User: A loop tryptophan, just past a helix, marks the site on my target, an MbtH-like domain-containing protein.

The target sequence is: MTSVFDRDDIQFQVVVNHEEQYSIWPEYKEIPQGWRAAGKSGLKKDCLAYIEEVWTDMRPLSLRQHMDKAAG

The starting nanobody is: QWQLVESGGGLVQAGGSLRLSCTASGFSFRYTYLAWYRQTAGNEREWVAFISLKGRTKYAKSVKGRFTISRDNAKNTVYLQMNSLKPEDTAVYYCATYNVLDAEYSPIHWGQGTPVTVSS

Computed backbone of the complex, before any changes:
Amino acid sequence: MTSVFDRDDIQFQVVVNHEEQYSIWPEYKEIPQGWRAAGKSGLKKDCLAYIEEVWTDMRPLSLRQHMDKAAG
Amino acid sequence: QWQLVESGGGLVQAGGSLRLSCTASGFSFRYTYLAWYRQTAGNEREWVAFISLKGRTKYAKSVKGRFTISRDNAKNTVYLQMNSLKPEDTAVYYCATYNVLDAEYSPIHWGQGTPVTVSS
Repeated sequence: MTSVFDRDDIQFQVVVNHEEQYSIWPEYKEIPQGWRAAGKSGLKKDCLAYIEEVWTDMRPLSLRQHMDKAAG
Repeated sequence: QWQLVESGGGLVQAGGSLRLSCTASGFSFRYTYLAWYRQTAGNEREWVAFISLKGRTKYAKSVKGRFTISRDNAKNTVYLQMNSLKPEDTAVYYCATYNVLDAEYSPIHWGQGTPVTVSS
């Protein structure tokens, strides 16, 4: 079965959840509950390259906040 | 149905090595960021290592230089090579997967865990 996520020629947007984890989503579709626009749009490859560049701390936000409290 | 199965855990002496594997069935790792976490009794899961789509890796300070994460997308498998093991590495190890292609598919998927015990 061919998915919209197999398309290389349509517009996607980068979305981010409340744990600061990233994904892509078709620009024309309503963003799922629990996600918000991250401010980057483009072809699939452009959105994935953006995620590769910006997602550098793999820890979910809740874990990072816990560790920051312990450090601080 | 989707499954993640970790293997390779066990009992090992300090200074020894283990290689953990995590294999997916029912889905593909092609657009999936992969991580290992570990957990001791009474504590929250601690992040250990991460590998991106392009193979960029990151490690927690406590394991950097000793652990290596790698992936084999053809086998739908992520590995954790653990060298120079210490008693402090004793934990249940979990693989975690995160697909970035589809937000509705993106919630973290966890394996069942594989226990590792490092004796002194």

How do they meet?

Advisor: That tryptophan is target Trp55, numbering sequentially along each chain rather than by an antibody scheme. Binder Tyr33 in CDR1 and Tyr98 in CDR3 rest against it. CDR2 faces target Glu52 and Met58, while CDR3 follows the target strand containing Ser23 and Ile24. All structures and outcomes here are computed and would need experiments to confirm them.

User: Mutations are always in the binder, and their contact partners in the target. What about Phe50Glu, Lys58Arg and Tyr98Phe? In CDR2, Phe50 touches Met58 and Lys58 grazes Thr56; Tyr98 contacts Gln21, Tyr22 and Trp55.

Advisor: This candidate ranks better than the start and becomes the reference, the design that further mutations build on. Glu50 hydrogen-bonds to the Met58 backbone and Arg58 forms a salt bridge with Asp57, while Phe98 loses Tyr22. The new polar bonds may outweigh the like charges nearby, target Asp57 for Glu50 and target Arg59 for Arg58.

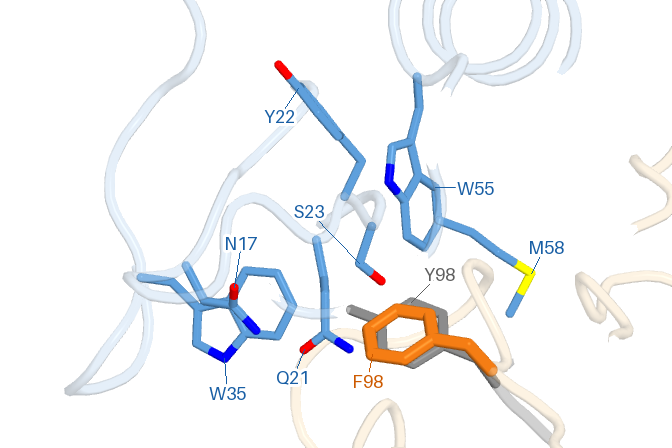
Tyr98Phe near target Gln21, Tyr22 and Trp55, with the old side chain gray, the new one orange and target residues blue. Only one of the repeated predictions is pictured each time, with dashes for its possible hydrogen bonds; the text goes by what most predictions agree on, which may be fewer bonds.

User: And Tyr31Phe with Arg58Tyr? Tyr31 in CDR1 leans on Leu48, and Arg58 pairs with Asp57.

Advisor: It scores far below the reference, and no reliable pose emerges. Losing the salt bridge could contribute, as could losing the Tyr31 hydroxyl.

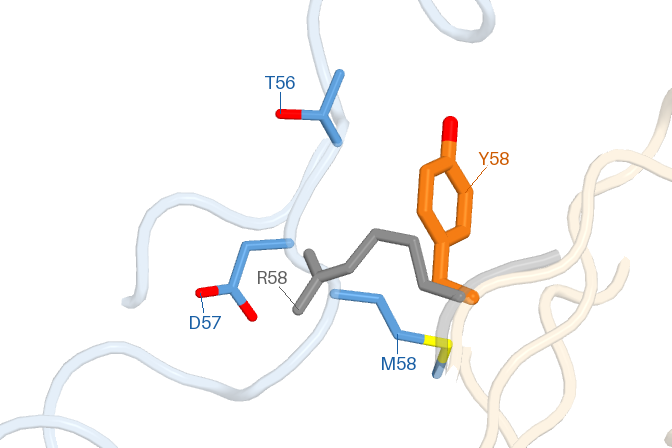
Arg58Tyr laid onto the earlier pose, near target Thr56, Asp57 and Met58.

User: How about Tyr33Val and Asn99Ser? Tyr33 contacts Ile51, Trp55 and Met58 and hydrogen-bonds to Glu52; Asn99 in CDR3 brushes Ser23.

Advisor: The pair ranks better and is carried forward. Val33 keeps Trp55 and Met58, while Ser99 remains marginal. A compact hydrophobic side chain may fit this patch more comfortably, despite making fewer contacts.

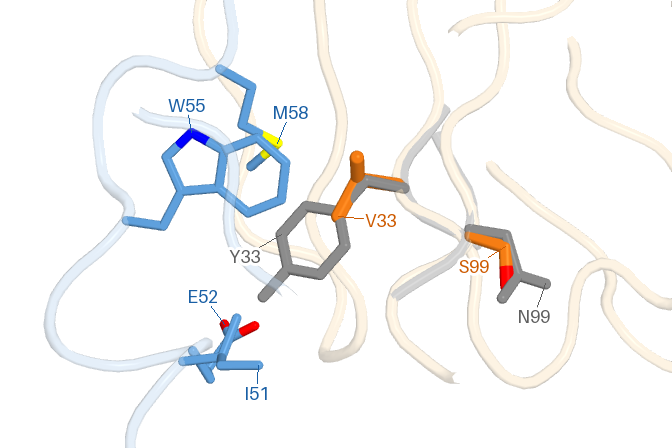
Tyr33Val and Asn99Ser, with target Trp55 and Met58.

User: What of Tyr31Leu and Glu50Tyr? Tyr31 sits against Leu48, and Glu50 bonds to the Met58 backbone.

Advisor: Together they rank far worse. The placement is too uncertain for contacts to explain why.

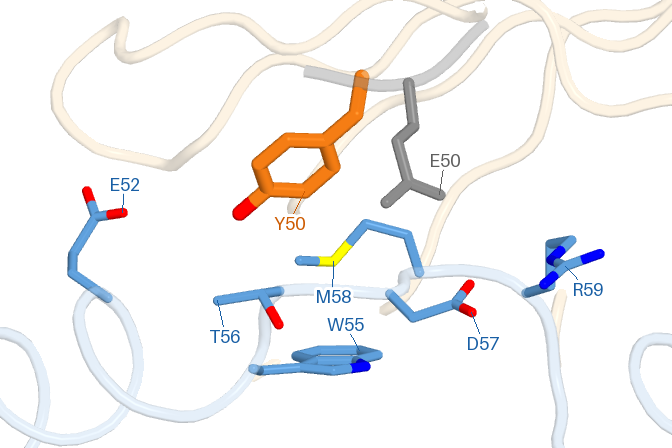
Glu50Tyr near target Asp57, Met58 and Arg59.

User: Consider Ser52Phe and Leu101Tyr. Ser52 in CDR2 hydrogen-bonds to Glu52; Leu101 in CDR3 touches Phe5 and Ile24.

Advisor: That candidate scores far below the reference. Phe52 lies along Trp55 through Met58 without the Glu52 bond, and binder Arg56 loses its salt bridge to Glu52. Tyr101 bonds to the Phe5 backbone but leaves Ile24. Depriving the target's glutamate of polar partners is a plausible cost.

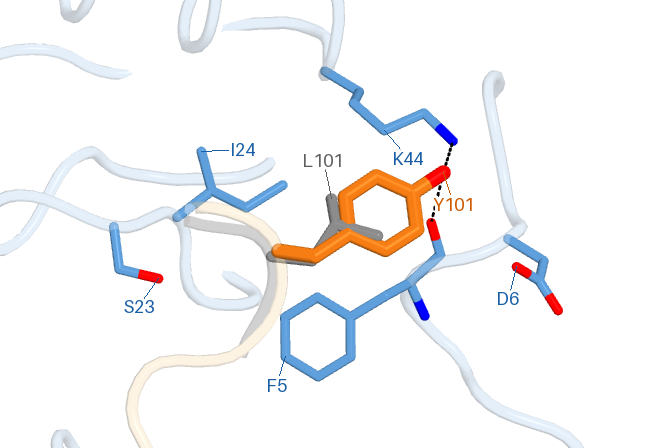
Leu101Tyr near target Phe5 and Ile24.

User: Val33 touches Trp55 and Met58, and Arg58 pairs with Asp57. What do Val33Tyr and Arg58Asn do?

Advisor: They rank worse. Tyr33 adds hydrogen bonds to the Ile51 and Trp55 backbones, and Asn58 bonds to the Thr56 backbone. These apparently fail to offset the lost salt bridge or the returning bulk.

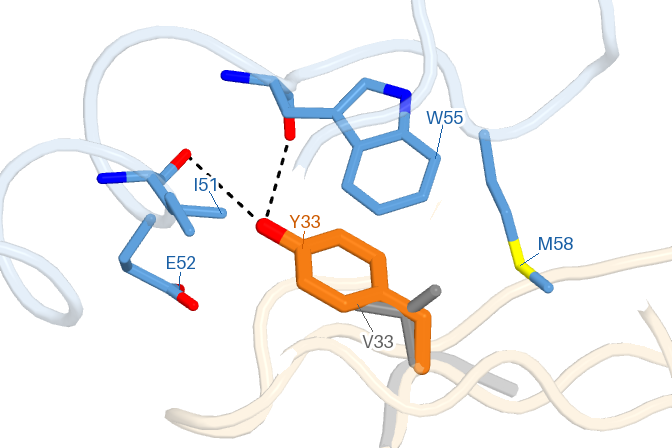
Val33Tyr near target Ile51, Trp55 and Met58.

User: And Tyr31Arg with Val100Pro? Tyr31 meets Leu48. Val100 in CDR3 touches Ile51 and Trp55, and its backbone bonds to Ser23 and Ile24.

Advisor: This ranks far worse, with no dependable pose. Proline lacks a backbone amide hydrogen, so it may disrupt pairing with the target strand, though Arg31 could also matter.

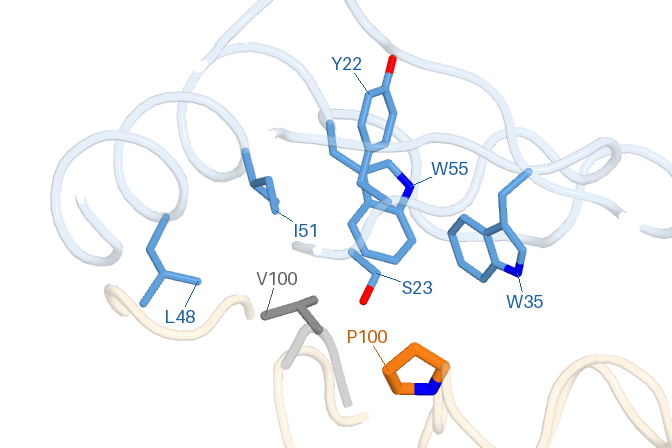
Val100Pro laid onto the earlier pose, near target Ser23, Ile51 and Trp55.

User: What about Glu50Phe and Glu104Pro? Glu50 bonds to Met58; Glu104 in CDR3 rests on Trp25 and Pro32.

Advisor: The candidate scores below the reference. Pro104 adds Trp35, and Phe50 touches Thr56 and Met58, but its ring cannot make the glutamate's hydrogen bond. That loss may outweigh the extra packing.

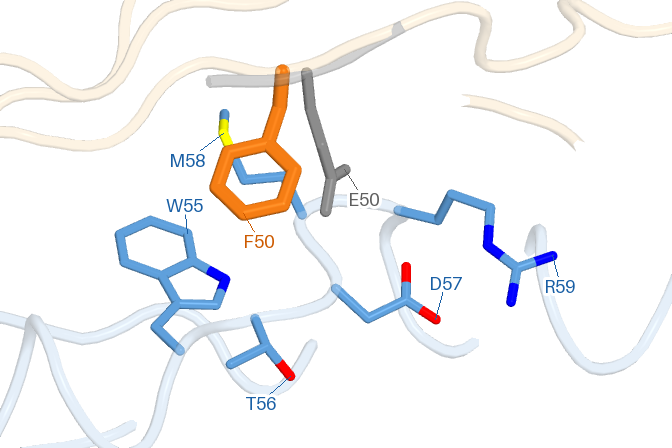
Glu50Phe near target Thr56 and Met58.

User: Suppose Glu50Phe comes with Val33Ala. Both old residues contact Met58, and Val33 also touches Trp55.

Advisor: Then it ranks far worse. Both still reach Met58, but Ala33 loses Trp55 and Phe50 again lacks the hydrogen bond. Alanine may be too small to fill this patch.

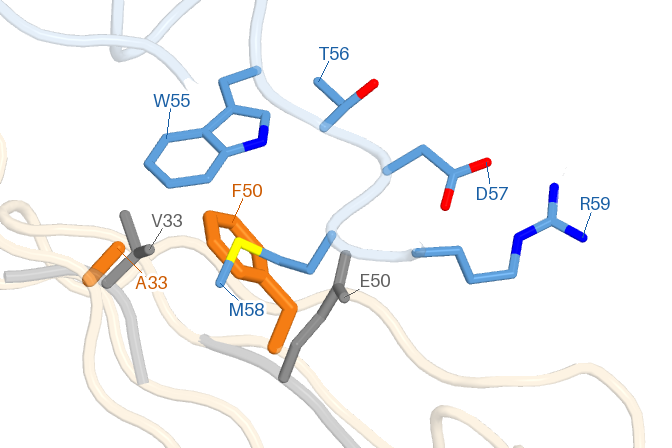
Glu50Phe and Val33Ala near target Trp55 and Met58.

User: How do Arg58Tyr and Phe98Ile fare? Arg58 pairs with Asp57; Phe98 lies against Gln21, Trp35 and Trp55.

Advisor: They score far below the reference. The pose is unresolved, so the missing charge and the missing ring beside the target's tryptophans are only possible explanations.

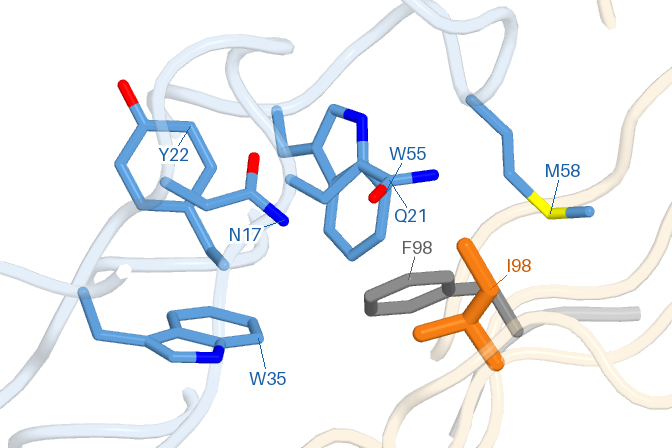
Phe98Ile near target Gln21, Trp35 and Trp55.

User: And Arg56Phe with Glu104Thr? Arg56 in CDR2 forms a salt bridge with Glu52 and bonds to the Glu52 and Trp55 backbones. Glu104 touches Trp25 and Pro32.

Advisor: This pair ranks worse. Thr104 keeps both neighbours, whereas Phe56 hardly reaches Glu52, suggesting that the arginine's polar bonds are missed.

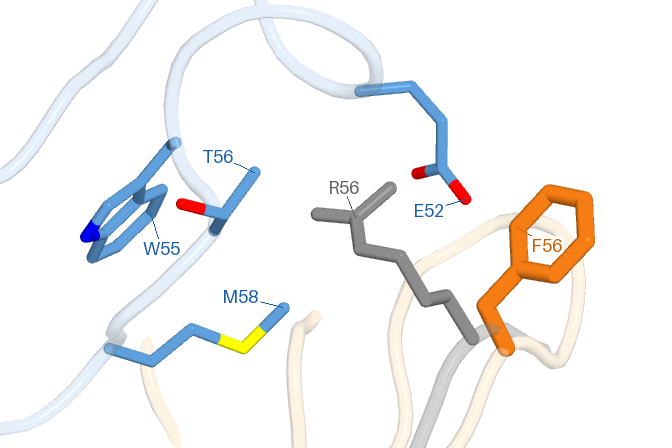
Arg56Phe near target Glu52 and Trp55.

User: Ser52 and the backbone of neighbouring Leu53 both bond to target Glu52. What about Ser52Thr and Leu53Phe?

Advisor: The result scores below the reference. Thr52 retains its bond and Phe53 covers Leu48, Ile51 and Glu52, but binder positions 53 and 54 lose their backbone bonds to Glu52. The added bulk may shift the loop.

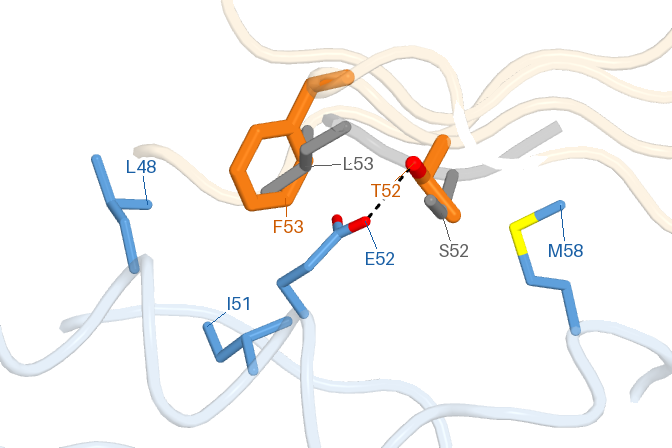
Leu53Phe and Ser52Thr near target Leu48, Ile51 and Glu52.

User: What about Gly55Ser in CDR2 and Pro107Arg in CDR3? Neither old residue has a lasting target contact.

Advisor: This candidate scores far above the reference and replaces it. Neither new residue holds a target contact either, although binder Ala103 gains a backbone bond with Ile24. Altered loop conformations might help, but the contacts do not clearly explain so large a gain.

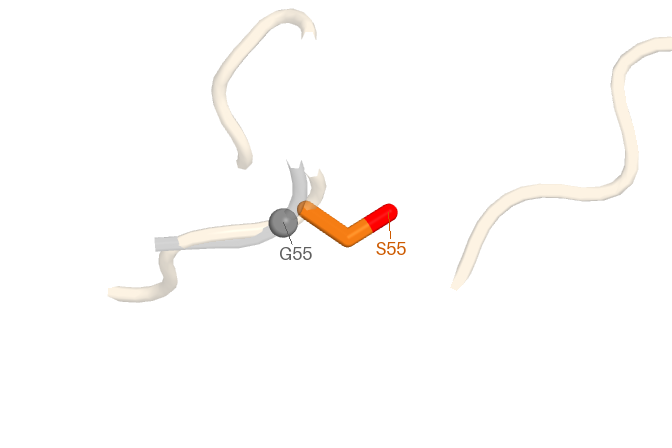
Gly55Ser, with no target residue close enough to draw.

User: Consider Val100Tyr and Ser106Trp. Val100 pairs with the target strand and touches Ile51 and Trp55; Ser106 in CDR3 bonds to Ser23 and touches Trp35.

Advisor: They rank far worse. Tyr100 adds Leu48, but Trp106 loses the Ser23 bond, and binder Ala103 loses its bond to Ile24. CDR2 also gives up backbone bonds to Glu52. The large rings probably disturb how both loops sit.

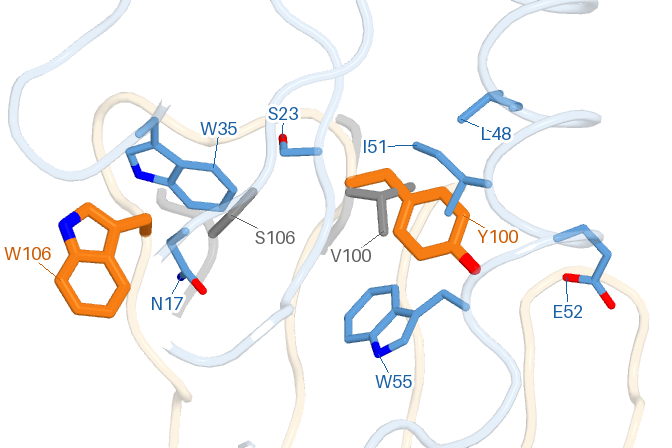
Val100Tyr and Ser106Trp near target Ser23, Trp35 and Leu48.

User: And Thr97Ala with Glu104Arg? Thr97 in CDR3 has no persistent contact; Glu104 touches Trp25 and Pro32.

Advisor: Ranking better, this becomes the reference. Ala97 makes no regular contact and Arg104 touches only Trp25, so the contacts leave the gain unexplained.

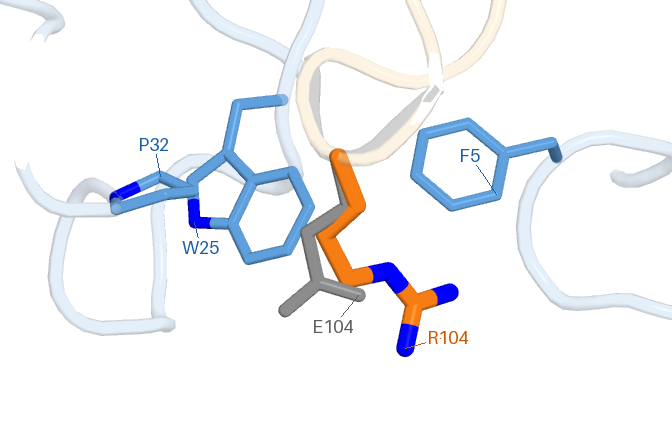
Glu104Arg near target Trp25 and Pro32.

User: What of Leu53Phe, Asp102Val and Arg104Leu? The Leu53 backbone bonds to Glu52, Asp102 in CDR3 touches Phe5, and Arg104 touches Trp25.

Advisor: The trio scores below the reference. Val102 keeps Phe5, Leu104 adds Pro32, and Phe53 spreads over the target helix. As before with Phe53, backbone bonds to Glu52 disappear, which may be the cost.

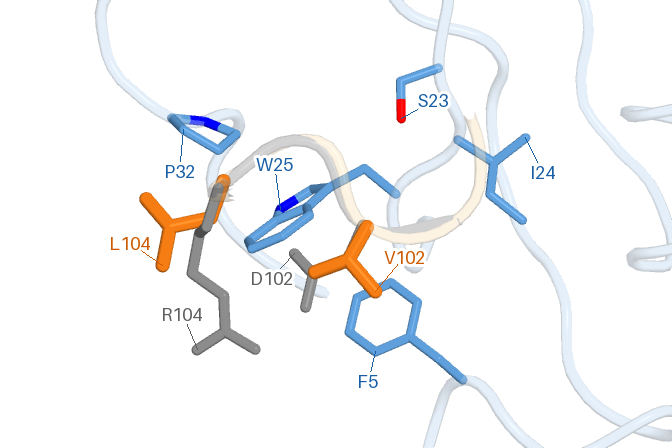
Asp102Val and Arg104Leu near target Phe5, Trp25 and Pro32.

User: How about Glu50Phe and Phe98His? Glu50 bonds to Met58, and Phe98 contacts Gln21 and Trp55.

Advisor: That ranks far worse. His98 keeps both neighbours and bonds to the Tyr22 backbone. Phe50 again forfeits the Met58 hydrogen bond, and binder Arg58 stops packing against Asp57. Those losses, or a more polar ring beside Trp55, could be responsible.

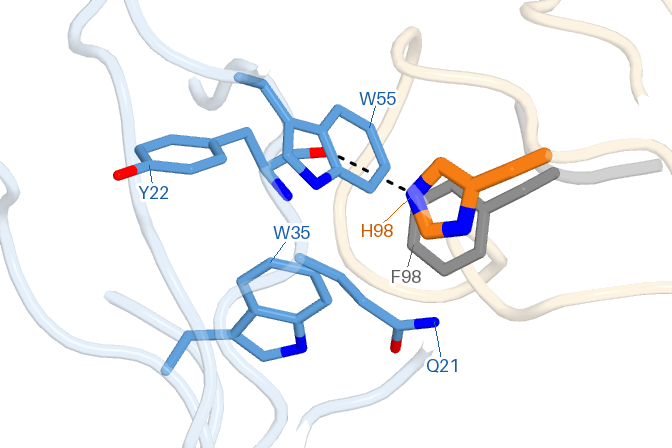
Phe98His near target Gln21, Tyr22 and Trp55.

User: And Ala103Leu with Arg104Gly? The Ala103 backbone bonds to Ser23, Ile24 and Trp35; Arg104 rests on Trp25.

Advisor: It scores below the reference. Leu103 contacts Val15, Trp25, Pro32 and Trp35 but loses those bonds, and Gly104 has no stable contact. Leucine may prop the loop away from the strand.

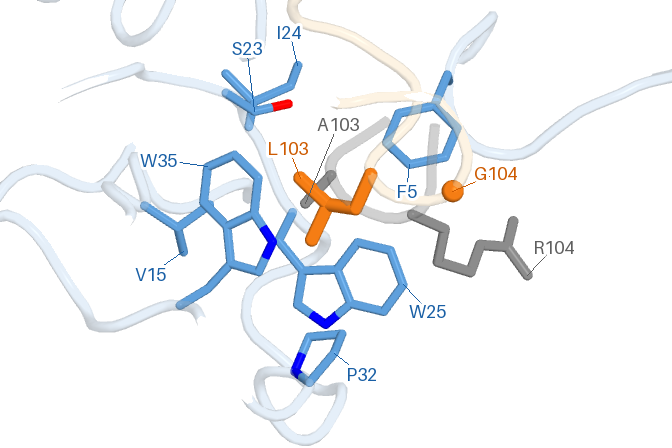
Ala103Leu and Arg104Gly near target Val15, Trp25 and Trp35.

User: What about Arg56Lys, Val100Trp and Ser106Met? Arg56 bonds to Glu52 and Trp55, Val100 pairs with the strand beside Ile51 and Trp55, and Ser106 bonds to Ser23.

Advisor: This candidate ranks far worse. Trp100 keeps its backbone bonds and adds Leu48 and Glu52, but Lys56 only skims Glu52, Met106 loses Ser23, and binder Glu50 loses its Met58 bond. Extra bulk again seems a poor trade for polar bonds.

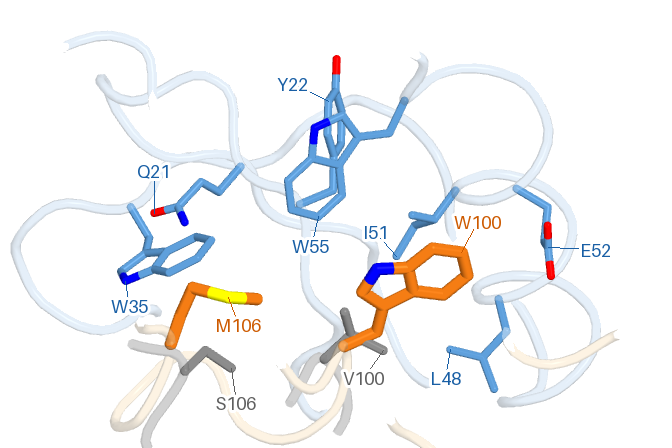
Val100Trp and Ser106Met near target Trp35, Leu48 and Trp55.

User: Which design ranks best overall?

Advisor: The one carrying Tyr33Val, Phe50Glu, Gly55Ser, Lys58Arg, Thr97Ala, Tyr98Phe, Asn99Ser, Glu104Arg and Pro107Arg. It scores far above the start, with a confidently predicted interface.

Its sequence is: QWQLVESGGGLVQAGGSLRLSCTASGFSFRYTVLAWYRQTAGNEREWVAEISLKSRTRYAKSVKGRFTISRDNAKNTVYLQMNSLKPEDTAVYYCAAFSVLDARYSRIHWGQGTPVTVSS

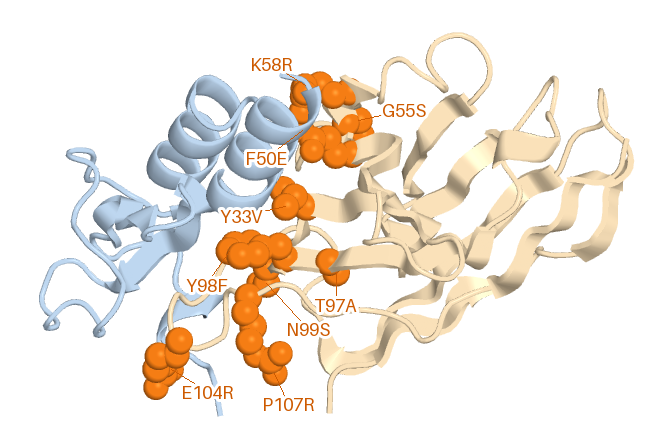
The final complex, target pale blue and binder pale orange, with side chains that differ from the start as orange spheres.

User: What does this target want from a binder?

Advisor: The mutations come in groups, so individual preferences are inferences. The predictions favor polar partners around target Glu52, supplied by binder Ser52, Arg56 and the backbone between them. They also favor binder Glu50 bonding to the target Met58 backbone, and binder Arg58 pairing with target Asp57.

Against target Trp55, they favor compact hydrophobic valines at binder positions 33 and 100 and phenylalanine at 98. CDR3 should lie close along target Ser23 and Ile24, with small side chains at binder positions 103 and 106. Binder Tyr31 is worth keeping against target Leu48, as are the binder pairs Ser55 with Arg107 and Ala97 with Arg104, whose benefit direct contacts do not explain.

The predictions disfavor proline at binder position 100, aromatic rings at 50, and bulky replacements that gain packing at the expense of hydrogen bonds or salt bridges.